Mutations in a nanobody against a Borreliaceae DUF261 domain-containing protein

The target was a DUF261 domain-containing protein from Borreliaceae, or possibly one domain of it: MMIESIRQDNKQLISCIGKWGCYFLCLHYFISVFKGIEFTVSDININYGKFVCMELIRSNCYILDPCRILKAYGLATSVRRESSTYKPVGREFEISEVKIKDLAGYHFMATRDSSVLYDSLALKERGMSYSITSKRIFNLI

The binder began as this nanobody, numbered sequentially along its chain: DVQLQESGGGLVQAGGSLRLSCAASGSLSDFNRVGWWRQAPGKEREFVARIAKNGRIYLADSVKGRFTISIDSAENTLALQMNRLKPEDTAVYYCFAQDFRQYWGQGTQVTVSS

Here is the predicted structure of the unmutated complex.
């Protein structure tokens, strides 16, 4: 029901979101926080189709323009890449890129000052080791 | 820094009612979310209820129709009215507020006996 309970292994998610959609889900998390919207799995699947058509994400869930996704919900933002040690200030929020130990590829989760706000893979609960490798820092205008 | 303090927990028989209250050092109306979570022994912390910034109320399916969440703006308190309590509602209940950061209270124990 609420975004925090939606994991990537939810079989009702479109397969691409289930496989590659962690950043996309983090964007939905922050929209929910700032706008009060509680997305269902169906809502997220519909948004995937919409934003692929608008060329804001690729069909493989690669995020092309996260700020325009947020703007579709009335959130005016800018975004920049920062190091793993950056600490957000003021009206900034972050999506952290992480490397999971012994797995290929990268994952994204919603964090603040290294504290996890939302992780669609639930790595901590699964006892998995990871490290933050960089941060996507959004400033809410 | 925001401080949250729960009160109103205790022991109650199944079918009974309990009202939890949460006092905050900052204005609750300024947060993007305020709400309640709970944690039963040996389980992960789980969502119970929240009020979003636009005033929308969300309740977990397990408590819909039994629990009511509200803010008293004059007293700056968040309340959780819990009716028709079940043994499964036994948990530590945490007050929660979020802006860009998350804030948690210390928790208050609710025990529902059969």
């Amino acid at each position: 029901m609420m975004i925090e309970s939606i994991r990537q292994d939810n079989k009702q998610l479109i397969s691409c979101i289930g496989k590659w959609g962690c950043y996309f889900l983090c964007l939905h998390y922050f929209i929910s926080v700032f706008k009060g919207i509680e997305f269902t799995v169906s809502d997220i699947n519909i948004n995937y189709g919409k934003f692929v058509c608008m060329e804001l994400i690729r069909s493989n869930c690669y995020i092309l323009d996260p700020c325009r996704i947020l703007k579709a919900y009335g959130l005016a933002t800018s975004v920049r890449r920062e190091s793993s040690t950056y600490k957000p200030v003021g009206r900034e929020f972050e999506i952290s890129e992480v490397k999971i130990k012994d797995l290929a590829g990268y994952h994204f989760m919603a964090t603040r000052d290294s504290s996890v706000l939302y992780d669609s893979l639930a790595l901590k609960e699964r006892g998995m080791s990871y490290s933050i490798t960089s941060k996507r820092i959004f400033n809410l205008i | 820094d925001v401080q949250l303090q729960e009160s109103g927990g205790g022991l109650v028989q199944a079918g009974g009612s309990l009202r939890l209250s949460c006092a905050a050092s900052g204005s609750l109306s300024d947060f993007n979310r305020v709400g309640w979570w709970r944690q039963a022994p040996g389980k992960e912390r789980e969502f119970v209820a929240r009020i979003a910034k636009n005033g929308r109320i969300y309740l977990a399916d397990s408590v819909k129709g039994r629990f009511t969440i509200s803010i008293d703006s004059a007293e700056n308190t968040l309340a959780l009215q819990m009716n028709r309590l079940k043994p499964e509602d036994t948990a530590v209940y945490y007050c929660f507020a979020q802006d860009f950061r998350q804030y948690w209270g210390q928790g208050t124990q609710v025990t529902v006996s059969s």

All structures and changes in binding described here were computed, and none was measured.

1. The first variant changed F to L at position 100, in the binder's CDR3, and predicted affinity was much lower. F100 had nestled against target residues F34, R91, E92, F93 and L140, whereas leucine reached only F34 and R91. Both side chains are hydrophobic, so this patch probably needed the breadth of the ring as well.

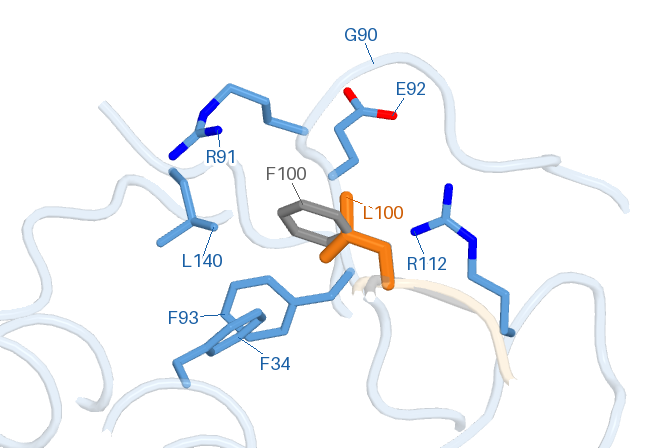
F to L at position 100, with the old side chain gray, the new one orange and target residues blue, including F34, R91, F93 and L140. Dashes in these pictures mark polar contacts in a single prediction; the text follows the consensus of the predictions, so the two can differ.

2. Next came F to Y at position 100 with R to H at position 101, a pair expected to hurt greatly. In the parent sequence, R101 had lain against target R112 and formed a salt bridge with target D113. Histidine is shorter and mostly uncharged, and tyrosine adds a hydroxyl to the ring, but the variant could not be placed reliably and neither mutation could be singled out.

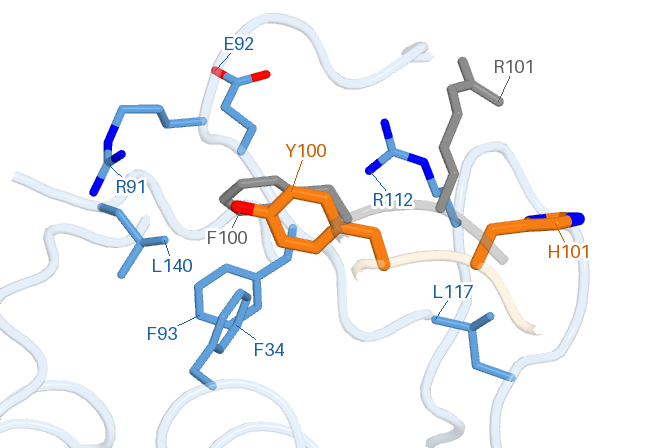
F to Y at position 100 and R to H at position 101, near target F34, R91, F93 and R112.

3. Changing Y to F at position 58, in CDR2, left predicted affinity about the same. Y58 had hydrogen-bonded to the backbone of target G36 and touched target E38. Phenylalanine instead met target M1 and M2, and binder R50 also gained contact with M2. The new packing may have offset the lost bond. The parent sequence stayed as it was.

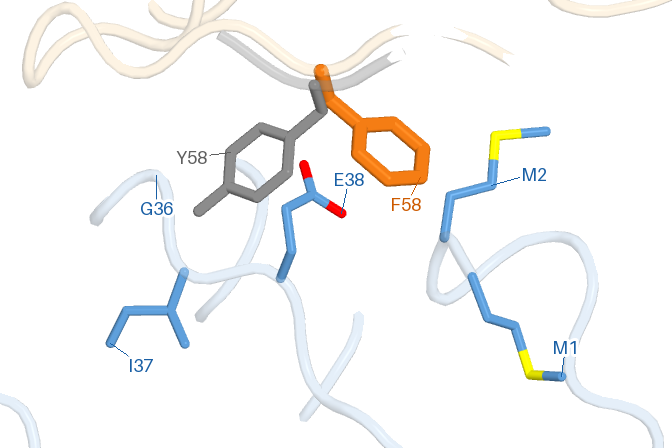
Y to F at position 58, beside target M1, M2, G36 and E38.

4. This variant combined R to M at position 50, N to D at position 54 and Q to L at position 98. Predicted affinity was far lower. Binder R50 had formed salt bridges with target E4 and E38, binder Q98 had hydrogen-bonded to target Y29, and binder N54 had only grazed the surface. Methionine and leucine cannot supply those polar interactions, a plausible cause, though no dependable structure emerged to support it.

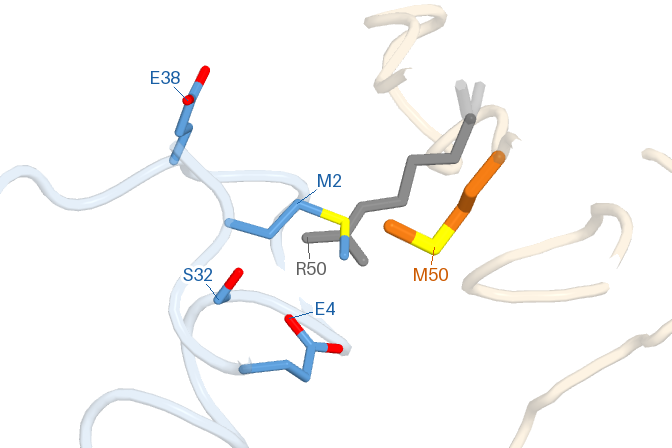
R to M at position 50, with target M2, E4, S32 and E38.

5. Together, R to S at position 33, A to S at position 52 and F to W at position 100 were expected to hurt severely. R33, in the binder's CDR1, had paired with target E4 and E38 and hydrogen-bonded to target S32. Serine lacks its charge and reach, and tryptophan may have crowded the patch around target F34. With the binding geometry uncertain, the mutations' separate effects remained unknown.

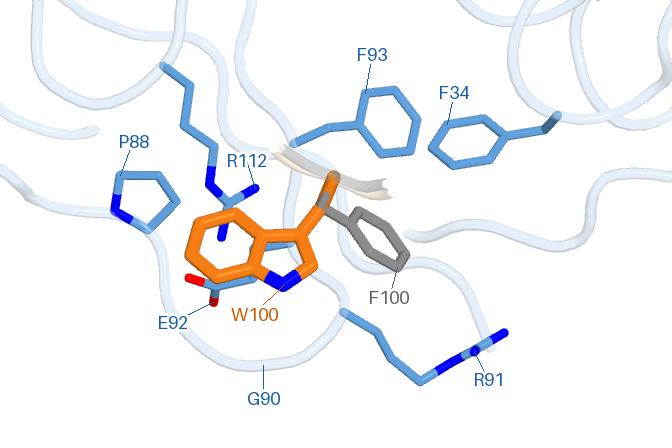
F to W at position 100, overlaid on the parent's pose near target F34, R91, F93 and R112.

6. With R to P at position 101 alone, predicted affinity was much lower. No trustworthy placement was found, but proline could not have kept the salt bridge to target D113. It also restricts the backbone, so it may have distorted the loop that presented binder F100.

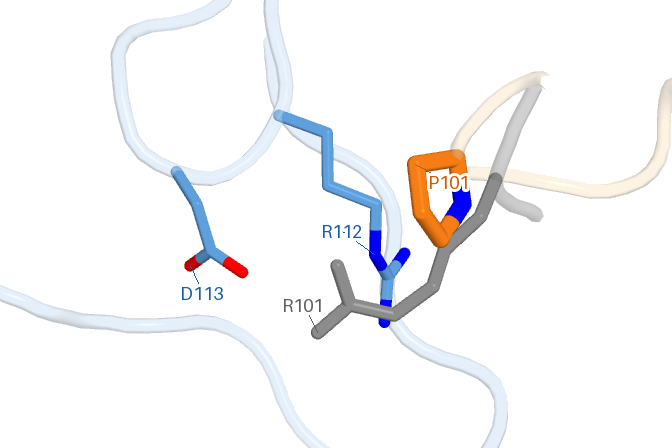
R to P at position 101, overlaid on the parent's pose beside target R112 and D113.

7. Another mutation at that site, R to W at position 101, gave lower predicted affinity, though the drop was smaller than with proline. Tryptophan rested against target G90 and R112 but lost the bridge to target D113. Elsewhere, binder N32 traded packing for backbone hydrogen bonds at target V33 and F34, and binder W37 lost touch with target M2. Arginine's salt bridge seemed worth the cost of sitting near another positive charge.

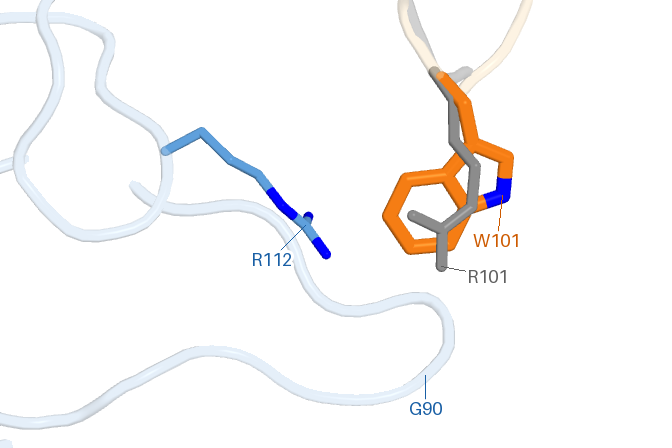
R to W at position 101, with the parent binder overlaid on the variant's pose beside target G90 and R112.

8. The mutation F to N at position 100 was expected to hurt badly. Asparagine still touched target F34 and made hydrogen bonds to the backbone of target G90 and E92, but the packing against target R91, F93 and L140 disappeared. As with leucine, broad coverage appeared to be what mattered, and new hydrogen bonds did not make up for it.

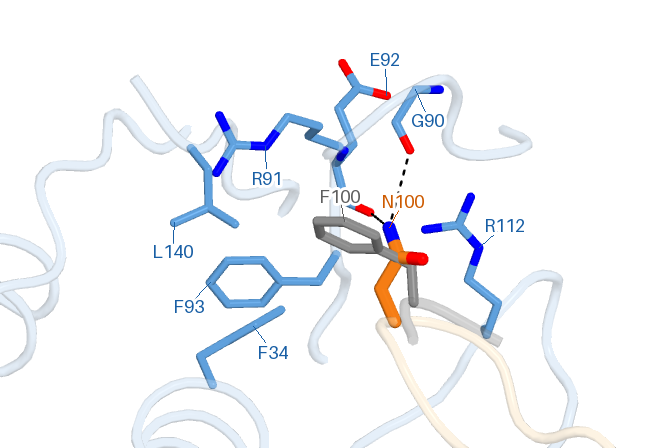
F to N at position 100, among target F34, G90, E92, F93 and L140.

9. The next variant carried N to Y at position 32, A to V at position 52 and Q to E at position 98. Predicted affinity was higher, and this became the parent sequence. Each position kept its target partners: V33 and F34 for binder Y32, G36 for binder V52, and Y29 and V33 for binder E98, which now sat near the like-charged target E4.

Elsewhere, binder W37 reached target E4, binder F100 reached target R112, and binder Q102 bonded to the backbone of target L117, while binder R33 lost its bond to target S32. The larger side chains may have made a snugger fit, but no mutation was tested alone.

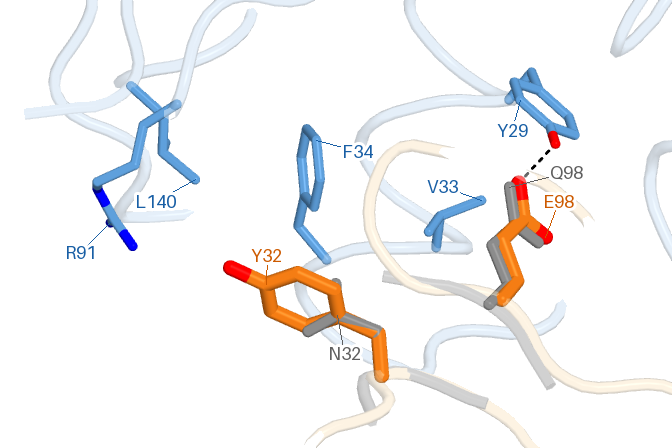
N to Y at position 32 and Q to E at position 98, near target Y29, V33 and F34.

10. Pairing R to N at position 56 with Y to F at position 58 was expected to help, and both mutations entered the parent sequence. Neither residue at position 56 made steady contact with the target. Binder F58 gave up the bond to target G36 and lay against target M2 and E38, while binder E98 was no longer close to target E4. The contacts did not clearly explain the gain. F58 alone had been neutral, but in a different parent sequence, so the credit could not simply go to N56.

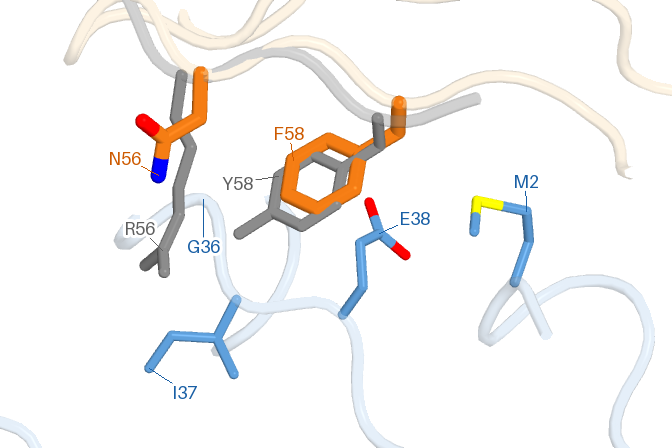
Y to F at position 58 and R to N at position 56, with target M2, G36, I37 and E38.

11. Then came R to K at position 50, V to I at position 52 and E to A at position 98, for which predicted affinity was far lower. Lysine kept the charge but may not have spanned target E4 and E38 as arginine had. Alanine could not keep the hydrogen bond to target Y29, and isoleucine added bulk beside target G36. These remained possibilities, because the modelled complex was unreliable.

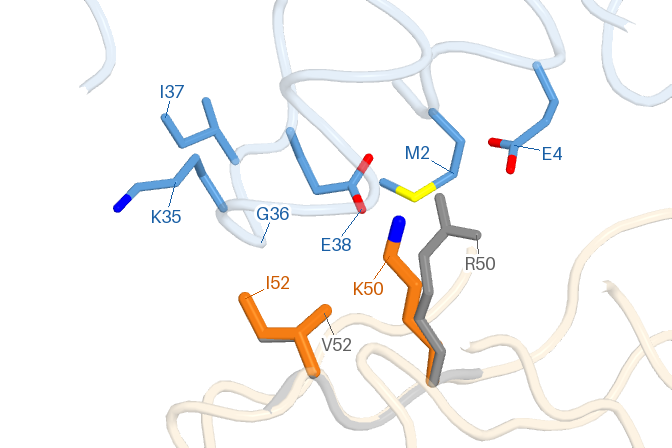
R to K at position 50 and V to I at position 52, overlaid on the parent's pose near target E4, G36 and E38.

12. A variant with Y to F at position 32, R to N at position 50 and D to Y at position 99 had lower predicted affinity. Binder F32 kept the contacts with target V33 and F34, and position 99 stayed at the fringe of the interface. Binder N50 merely brushed target M2, leaving no salt bridges from that position, and binder R33 lost contact with target V33. The missing bridges were the likeliest cause, although this variant did not isolate them.

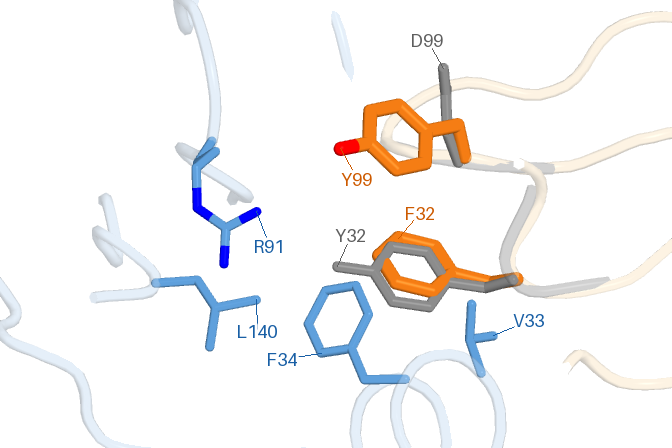
Y to F at position 32 and D to Y at position 99, near target V33, F34 and R91.

13. The single mutation V to Y at position 52 gave higher predicted affinity and was carried into the parent sequence. Valine had touched only target G36. Tyrosine kept that contact, leaned on target E38 and hydrogen-bonded to target S32 and E38, suggesting that its long ring delivered a hydroxyl to partners beyond valine's reach. Binder R33 also gained a bond to target Y29, binder N54 bonded to the backbone of target K35, and binder W37 touched target M2.

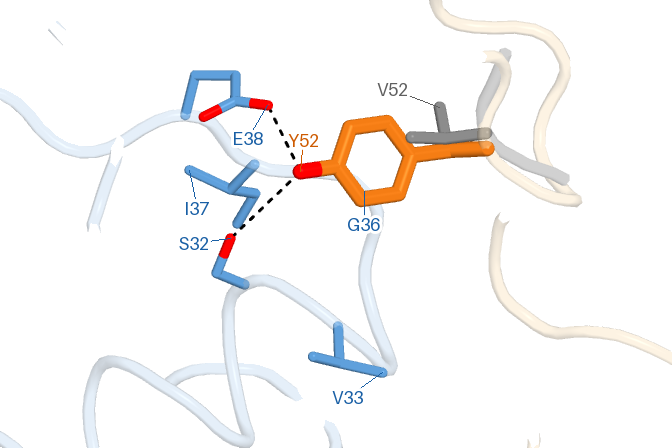
V to Y at position 52, beside target S32, G36 and E38.

14. Combining Y to G at position 52, F to L at position 58 and F to V at position 100 was expected to hurt greatly. Glycine lost tyrosine's hydrogen bonds and scarcely reached target G36, while leucine still met target E38 and added target M2. Valine touched target F34, R91 and R112 but missed F93 and L140. Binder R101 also lost its bridge to target D113. The result fitted the earlier value of rings at positions 52 and 100, without showing which loss cost more.

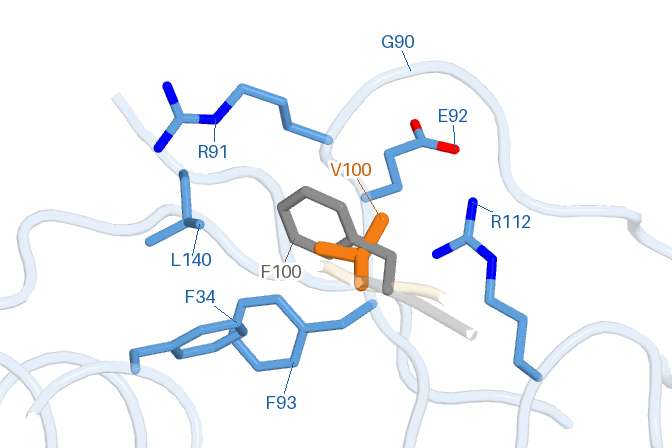
F to V at position 100, among target F34, R91, F93, R112 and L140.

15. With Y to E at position 52 and R to F at position 101, predicted affinity was much lower. Glutamate may have been repelled by target E38, tyrosine's former partner, and phenylalanine could not form a salt bridge with target D113. The variant had no reliable placement in which to check either idea.

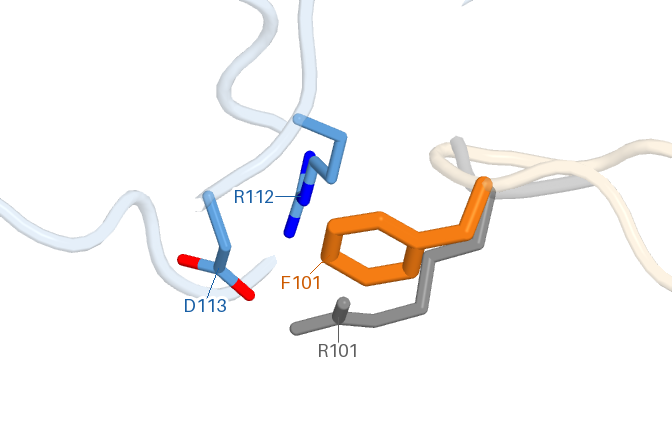
R to F at position 101, overlaid on the parent's pose beside target R112 and D113.

The best design overall was variant 13, with much higher predicted affinity than the starting nanobody and a confidently modelled interface. Its net mutations were N to Y at position 32, A to Y at position 52, R to N at position 56, Y to F at position 58 and Q to E at position 98.

Its sequence was: DVQLQESGGGLVQAGGSLRLSCAASGSLSDFYRVGWWRQAPGKEREFVARIYKNGNIFLADSVKGRFTISIDSAENTLALQMNRLKPEDTAVYYCFAEDFRQYWGQGTQVTVSS

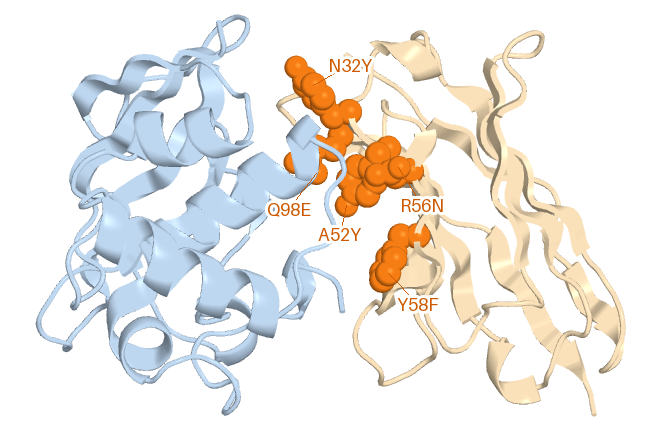
The whole final complex, with the target pale blue, the binder pale orange and side chains that differ from the start as orange spheres.

For this target, the predictions favored a CDR3 with phenylalanine at position 100, spread across target F34, R91, F93 and L140, and arginine at position 101, paired with target D113. In CDR2 they favored tyrosine at position 52, bonding to target S32 and E38. Single mutations supported each of these choices.

On less direct evidence, they favored arginines at binder positions 33 and 50, facing the acidic patch of target E4 and E38, and a hydrogen-bonding side chain at position 98 for target Y29. Aromatic residues at binder positions 32 and 58 and asparagine at 56 belonged to combinations expected to help, while the binder's framework residues W37 and F47 covered target M2.

The predictions argued against smaller side chains at position 100, even hydrogen-bonding ones, and against proline or tryptophan at 101. They also disfavored every combination that replaced binder R33, R50 or Y52, so the safest expected choice was to keep those arginines and that tyrosine facing the target's acidic patch.